Reshaping a nanobody against a bacterial DUF721 protein

The surface this nanobody covered on its target, a bacterial DUF721 domain-containing protein, was largely helical, with greasy side chains set among charged ones and a loop along one edge. The structures and binding outcomes described here all came from computation, and none was measured.

Target sequence: MSFQTLKKTLLTSSLITKHGLRKQIEAAVVVEEAQKTLAKVCDDAVAERVRAHSVRAGILVYVTASSPAASEVRARAGEIVRHLAKVLGTTVVKTIIVRIS

Starting nanobody: QVQLVESGGGLVQTGDSLRLSCAASGRTSSINLMGWFRQAPGKERELVAAITSSGRNTYYADFAKGRFTISRDNAKNMLYLRMSSLKPEDTAVYYCAAARLLISGGGSTFEEYWGQGTQVTVSS

This is the structural model for those sequences.
Amino acid sequence: MSFQTLKKTLLTSSLITKHGLRKQIEAAVVVEEAQKTLAKVCDDAVAERVRAHSVRAGILVYVTASSPAASEVRARAGEIVRHLAKVLGTTVVKTIIVRIS
Amino acid sequence: QVQLVESGGGLVQTGDSLRLSCAASGRTSSINLMGWFRQAPGKERELVAAITSSGRNTYYADFAKGRFTISRDNAKNMLYLRMSSLKPEDTAVYYCAAARLLISGGGSTFEEYWGQGTQVTVSS
Repeated sequence: MSFQTLKKTLLTSSLITKHGLRKQIEAAVVVEEAQKTLAKVCDDAVAERVRAHSVRAGILVYVTASSPAASEVRARAGEIVRHLAKVLGTTVVKTIIVRIS
Repeated sequence: QVQLVESGGGLVQTGDSLRLSCAASGRTSSINLMGWFRQAPGKERELVAAITSSGRNTYYADFAKGRFTISRDNAKNMLYLRMSSLKPEDTAVYYCAAARLLISGGGSTFEEYWGQGTQVTVSS
């Protein structure tokens, strides 16, 4: 078996685009990384009370019923953005909004 | 730097079920997307199903919905595709793929790794 040299190809991107799933998958990956980032940047208690909800046009939305947890996430928004840029390559999230529900 | 090895393919009859497996090894910690693709003779490779690293989000091509299930076992670095109600049109080489999704300014790219493929043949 030859190594298909790990050429950076767009084959997966092209196939996903063809099926209309690219934006959905991208958003899901970002939201999953955003959820992991809460535990890493804030702590486990915040991560249990706050849910990464959605991302659109660089805006990441967290949702929580806890006003103290919302304040903690807002206070660390810059760290969250920097961590996501490190994990996902470049600045994919520019703004964090925390919605209390 | 990531190796993928598929198994579980073979010859089955219409209506049968089959489970494909994909063993991932190497530097797997940066992988945030895995999936199954297939290619029938004379056709382009097409998405079957995809799953995110947590296992929480799954995506299926229309032909796979209701018949195929993608899953993963992160402890074992395994990806699975359970195929049921198989039809002759499901005959294809099935490929495991893994990707690191990188999102920048105006778009995204995938750093992609592919297995060698496993043949699934469904007789009428």

Residues are numbered sequentially along each chain, not by an antibody scheme. At the start, the nanobody's CDR2 loop hydrogen-bonded to target Glu32, its CDR3 loop reached target Leu88 and Thr90, and its framework covered target Leu15 and His19. Each round mutated the current lead, initially this starting design, and was judged against it.

Round 1 changed leucine 33 to lysine, threonine 52 to serine, serine 54 to isoleucine and isoleucine 103 to phenylalanine, and was predicted to be strongly deleterious. The variant could not be placed reliably. Possible costs included a charge beside the target's greasy Ile25 and the loss of Ser54's hydroxyl, which had bonded to target Glu32.

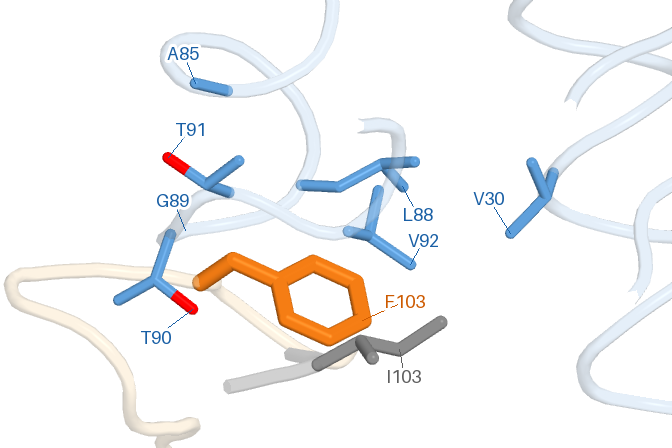
Isoleucine 103 to phenylalanine, overlaid on the earlier pose near target Val30, Leu88 and Val92, with the old side chain gray, the new one orange and target residues blue. These views use one predicted model apiece and draw its polar contacts as dashes; the text goes by what most predictions agree on, which may be fewer bonds.

Round 2 combined leucine 33 to isoleucine, serine 53 to tyrosine, tyrosine 59 to asparagine and arginine 100 to phenylalanine, a set predicted to be deleterious. No trustworthy pose emerged. The binder's Tyr59 had covered target Leu21 and Ile25, which a small, polar asparagine would probably shield poorly.

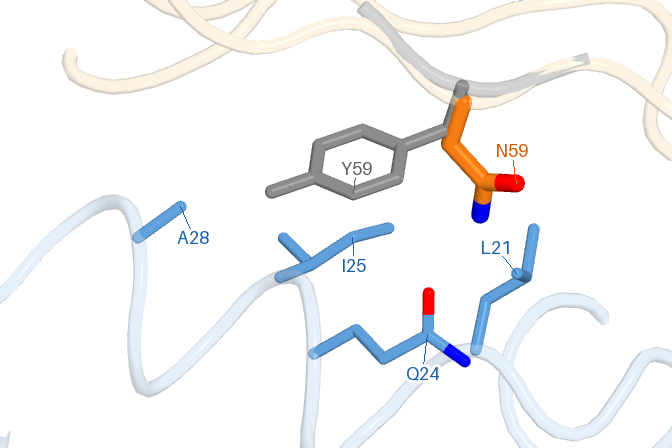
Tyrosine 59 to asparagine, overlaid on the earlier pose near target Leu21, Gln24 and Ile25.

In round 3, arginine 100 to leucine with tyrosine 113 to glutamate was predicted to be strongly deleterious. The original residues had only grazed target Val87 and Leu6, respectively, so their contacts did not explain why the pose became uncertain.

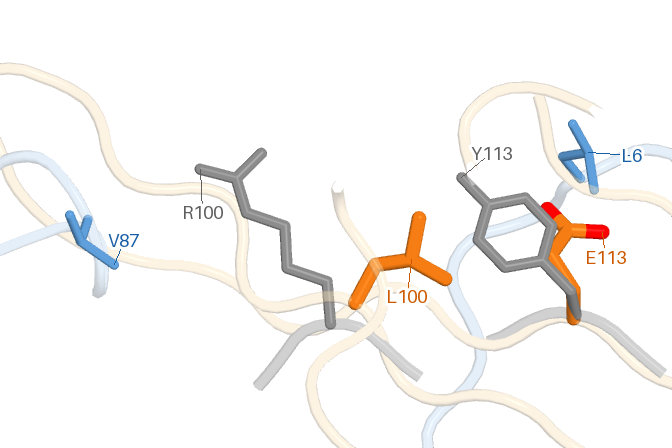
Arginine 100 to leucine and tyrosine 113 to glutamate, overlaid on the earlier pose near target Val87 and Leu6.

Round 4 paired isoleucine 103 to phenylalanine with phenylalanine 110 to tryptophan, and was predicted to be beneficial. Phe103 kept isoleucine's backbone bonds to target Leu88 and Thr90 and its contact with Val92, while also reaching Val30. Phe110 had rested on target Ser13 and Ile16; tryptophan spread across Thr12, Ile16, Ile25 and Glu26, and hydrogen-bonded to Glu26, as its ring NH allows. Together the larger rings seemingly outweighed binder Thr109's lost contact with target Leu10, and both entered the current lead.

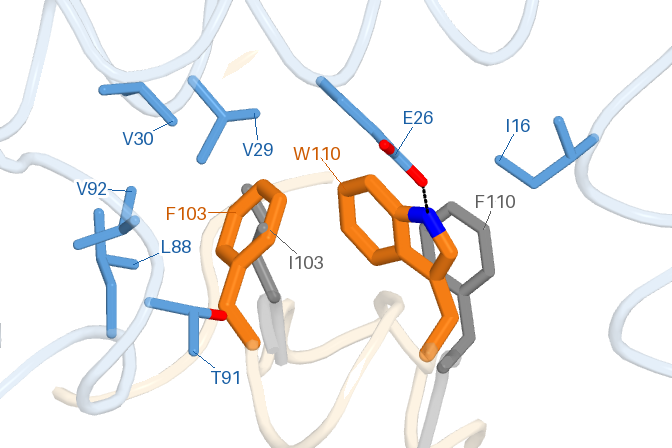
Isoleucine 103 to phenylalanine and phenylalanine 110 to tryptophan, with target Ile16, Glu26, Val30 and Val92.

Round 5 brought threonine 52 to serine, serine 53 to valine, phenylalanine 103 to isoleucine and threonine 109 to valine, together predicted to be strongly deleterious. No dependable pose was found. Valine could not reproduce the hydrogen bond that Ser53 now made to target Glu32, and the ring against target Val30 was gone, though neither loss was tested alone.

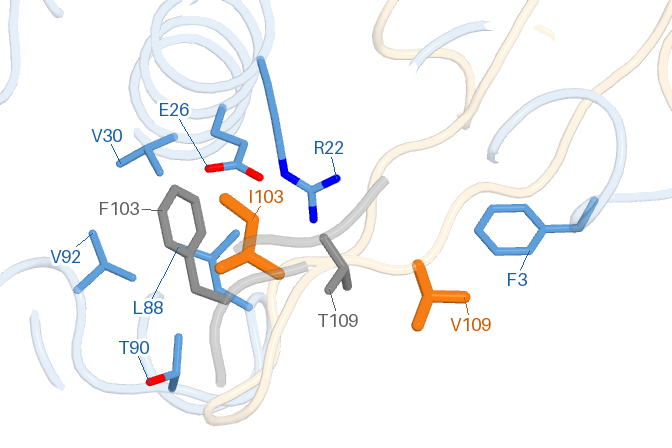
Phenylalanine 103 to isoleucine and threonine 109 to valine, with target Arg22, Val30 and Val92.

For round 6, tyrosine 59 to serine plus phenylalanine 103 to leucine was predicted to be strongly deleterious. The binding geometry was unresolved. Both mutations shrank aromatic residues, plausibly uncovering target Leu21, Gln24 and Ile25 at one site and Val30 and Val92 at the other.

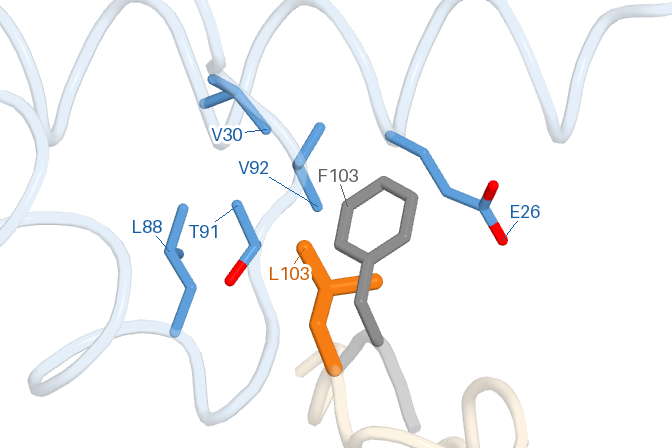
Phenylalanine 103 to leucine, with target Val30, Leu88 and Val92.

Round 7 tried asparagine 32 to leucine, tyrosine 59 to leucine, leucine 102 to phenylalanine and phenylalanine 103 to histidine, and was predicted to be strongly deleterious. Its placement was unreliable. Leucine could not replace binder Asn32's hydrogen bond to target Glu33, and the more polar histidine may have suited the target's valines poorly.

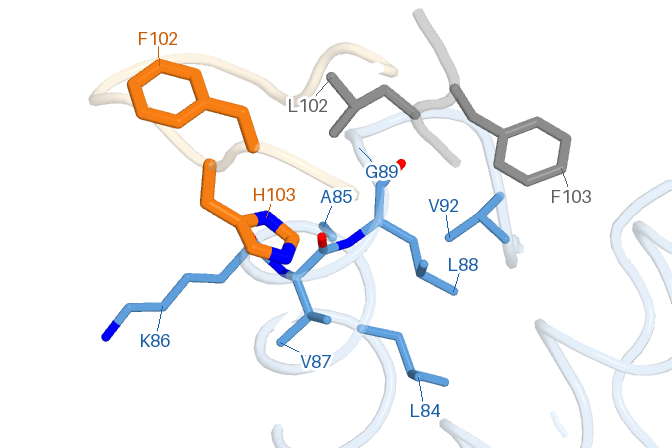
Leucine 102 to phenylalanine and phenylalanine 103 to histidine, overlaid on the earlier pose near target Val87, Leu88 and Val92.

Threonine 52 to valine and serine 54 to arginine, in round 8, were predicted to be strongly deleterious. Both original residues had hydrogen-bonded to target Glu32. In a shifted pose, Val52 leaned on target Ile25 and Arg54 formed a salt bridge with Glu32, while binder Asn57 lost its bond to Glu32 and Phe103 its backbone bond to target Leu88. The charge pair was apparently a poor trade for that network.

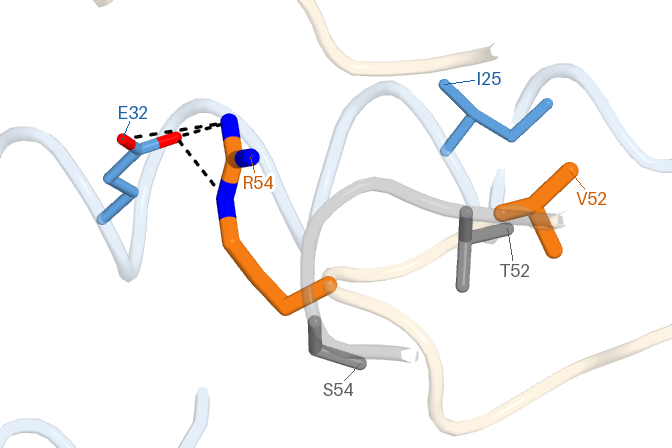
Threonine 52 to valine and serine 54 to arginine near target Ile25 and Glu32, with the old binder overlaid on the new pose.

Round 9 introduced serine 54 to tyrosine, asparagine 57 to arginine, alanine 99 to tryptophan and leucine 101 to arginine, predicted jointly to be strongly deleterious. The complex could not be modelled with confidence. Every replacement was bulkier, perhaps crowding target Glu32 and the patch at Glu26 and Val29 where binder Leu101 had sat.

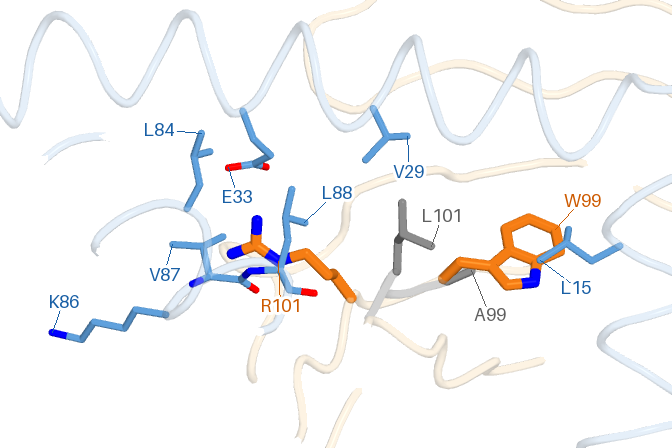
Alanine 99 to tryptophan and leucine 101 to arginine, overlaid on the earlier pose near target Leu15, Val29 and Leu88.

In round 10, leucine 33 to tryptophan with serine 53 to proline was predicted to be strongly deleterious. Without a reliable pose, the cause stayed open: tryptophan may have been too large beside target Ile25, or proline may have distorted the loop facing target Glu32.

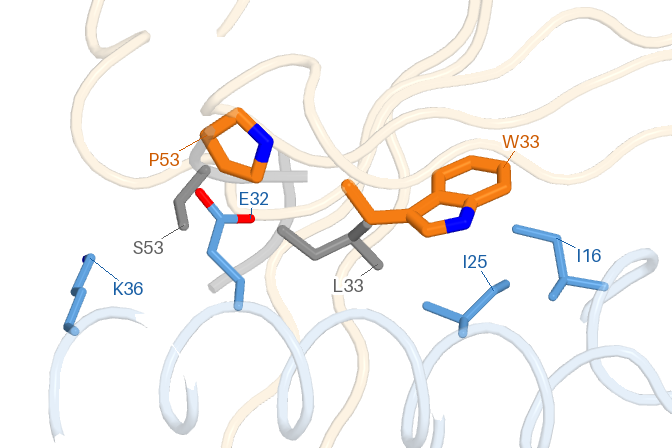
Leucine 33 to tryptophan and serine 53 to proline, with target Ile16, Ile25 and Glu32.

Round 11 changed leucine 33 to phenylalanine and serine 53 to glycine, and was predicted to be beneficial. Leucine had met only target Ile25, whereas the ring also reached Thr12 and Ile16. Glycine gave up serine's bond to target Glu32, suggesting it was dispensable. Elsewhere, binder Phe37 gained contact with target Ile16, and binder Glu112 bonded to target Ser13. Both mutations were carried forward.

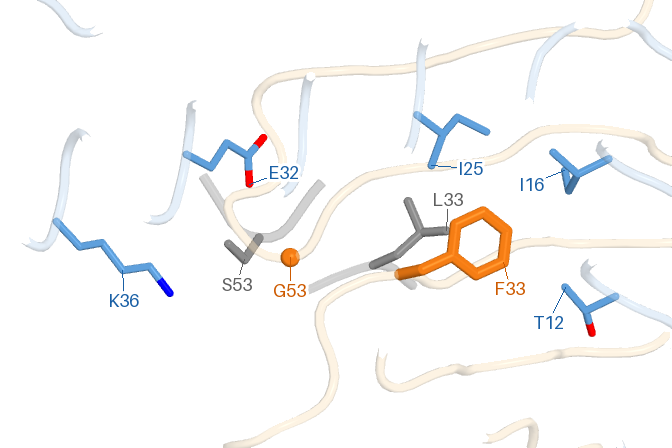
Leucine 33 to phenylalanine and serine 53 to glycine, with target Thr12, Ile16, Ile25 and Glu32.

Round 12, threonine 52 to asparagine with asparagine 57 to glutamate, was predicted to be strongly deleterious. No convincing pose remained. Both original residues had hydrogen-bonded to target Glu32, and a new negative charge beside that carboxylate would probably be repelled.

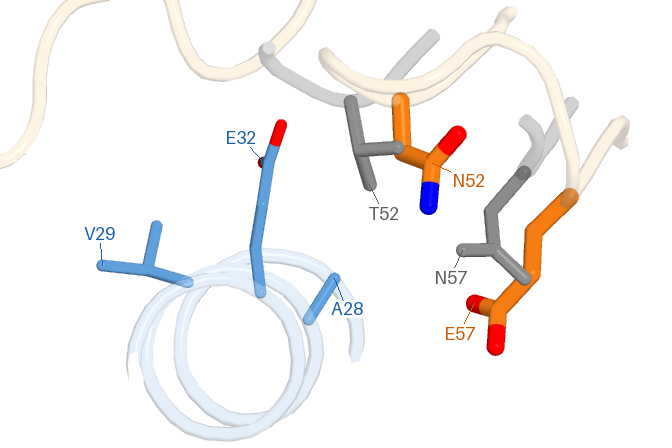
Threonine 52 to asparagine and asparagine 57 to glutamate, with target Ala28, Val29 and Glu32.

In round 13, leucine 102 to arginine and glycine 105 to aspartate were predicted to be neutral. Arginine only brushed target Leu88, where leucine had sat snugly, while aspartate made fuller contact with target Thr91 than glycine had. The Phe37 and Glu112 contacts gained in round 11 disappeared. Gains and losses may have cancelled, and the current lead stood.

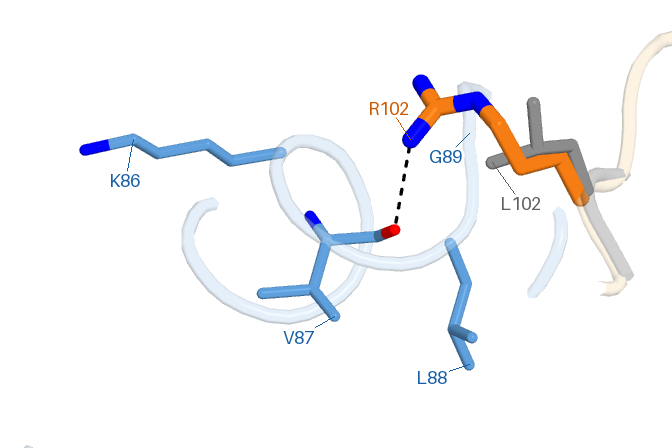
Leucine 102 to arginine, with target Lys86, Val87 and Leu88.

Round 14 paired phenylalanine 33 to leucine with serine 54 to glutamate, and was predicted to be deleterious. Glu54 formed a salt bridge with target Lys36 but lacked serine's side-chain bond to Glu32. The pose moved: Leu33 touched target Leu15 and Ile25, and binder Phe37 lost target Thr12, Leu15 and Ile16. That lost framework packing may have cost more than the salt bridge returned.

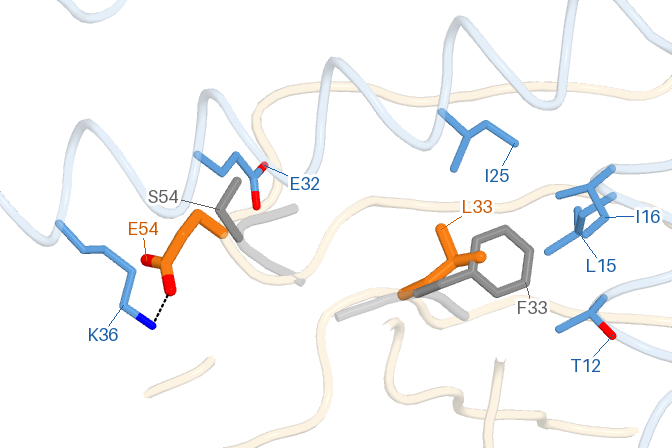
Phenylalanine 33 to leucine and serine 54 to glutamate, with target Ile16, Ile25, Glu32 and Lys36.

Round 15 combined phenylalanine 33 to leucine, leucine 101 to isoleucine, leucine 102 to arginine and glycine 105 to aspartate, and was predicted to be beneficial. Arg102 kept leucine's contact with target Leu88 and added a hydrogen bond to the backbone of Val87. Otherwise contacts thinned: Leu33 retained only target Ile25, Ile101 sat more loosely against Glu26 and Val29, and Asp105 found no lasting partner. Since the mutations at 102 and 105 had been neutral in round 13, the gain seemed to depend on the combination, and the contacts explained it only partly. All four joined the current lead.

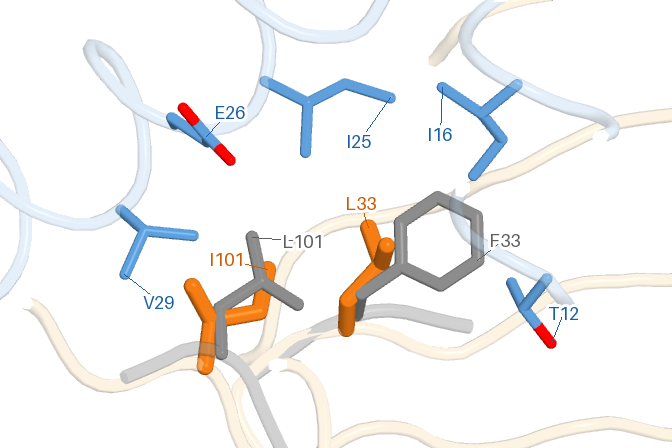
Phenylalanine 33 to leucine and leucine 101 to isoleucine, with target Ile25, Glu26 and Val29.

Round 16 made alanine 50 to isoleucine, serine 54 to threonine, tryptophan 110 to aspartate and glutamate 112 to leucine, a set predicted to be strongly deleterious. In a shifted pose, Thr54 preserved the bonds to target Glu32 and Ile50 newly reached target Ile25. However, Asp110 exchanged tryptophan's broad coverage for a salt bridge with target Arg22, and Leu112 touched target Lys8 and Leu11 without glutamate's bonds to Thr12 and Ser13. These losses were the likeliest cause.

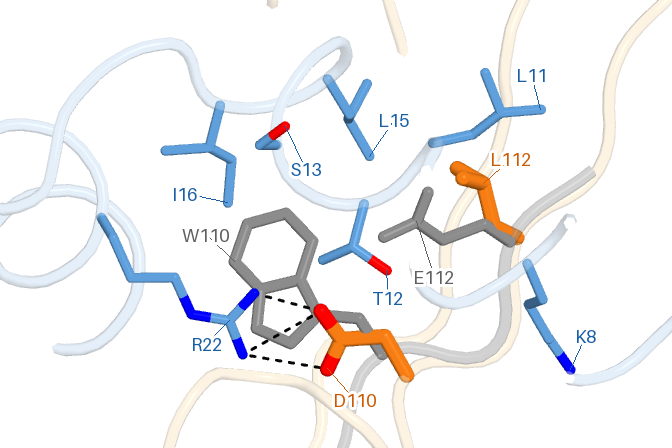
Tryptophan 110 to aspartate and glutamate 112 to leucine, with target Thr12, Ser13, Ile16 and Arg22.

The best design was therefore that of round 15, with a confidently modelled interface and a large predicted improvement over the start. It carried Gly53, Ile101, Arg102, Phe103, Asp105 and Trp110, with position 33 back at leucine.

Final nanobody: QVQLVESGGGLVQTGDSLRLSCAASGRTSSINLMGWFRQAPGKERELVAAITGSGRNTYYADFAKGRFTISRDNAKNMLYLRMSSLKPEDTAVYYCAAARIRFSDGGSTWEEYWGQGTQVTVSS

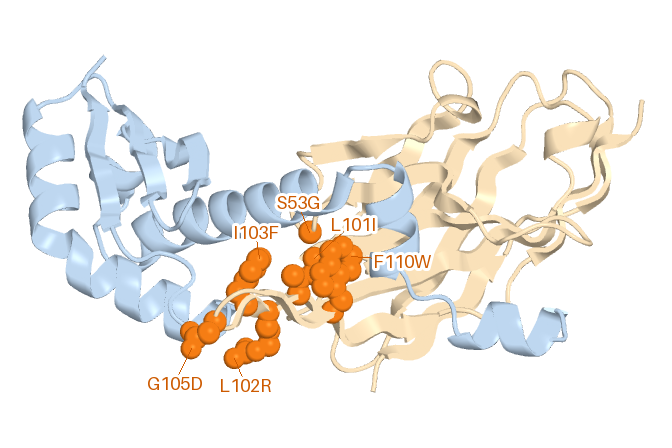
The final complex, with the target pale blue, the binder pale orange and side chains that differ from the start as orange spheres.

For this target, the predictions favored aromatic coverage of its greasy patches: binder Tyr59 over Leu21 and Ile25, Phe103 against Val30 and Val92 with a backbone bond to Leu88, and Trp110 spanning Ile16 to Glu26. Framework Phe37 and Trp114 covered target Leu15, and position 33 accepted leucine or phenylalanine beside target Ile25. Among polar groups, they favored small, neutral hydrogen-bond donors at binder positions 52, 54 and 57 around target Glu32, glutamate at 112 for target Thr12 and Ser13, and, in the right company, arginine at 102 for the Val87 backbone. Although mutations were always tested in groups, the predictions argued against shrinking those aromatic residues, putting bulk or charge around target Glu32, or giving up packing and hydrogen bonds to gain a salt bridge.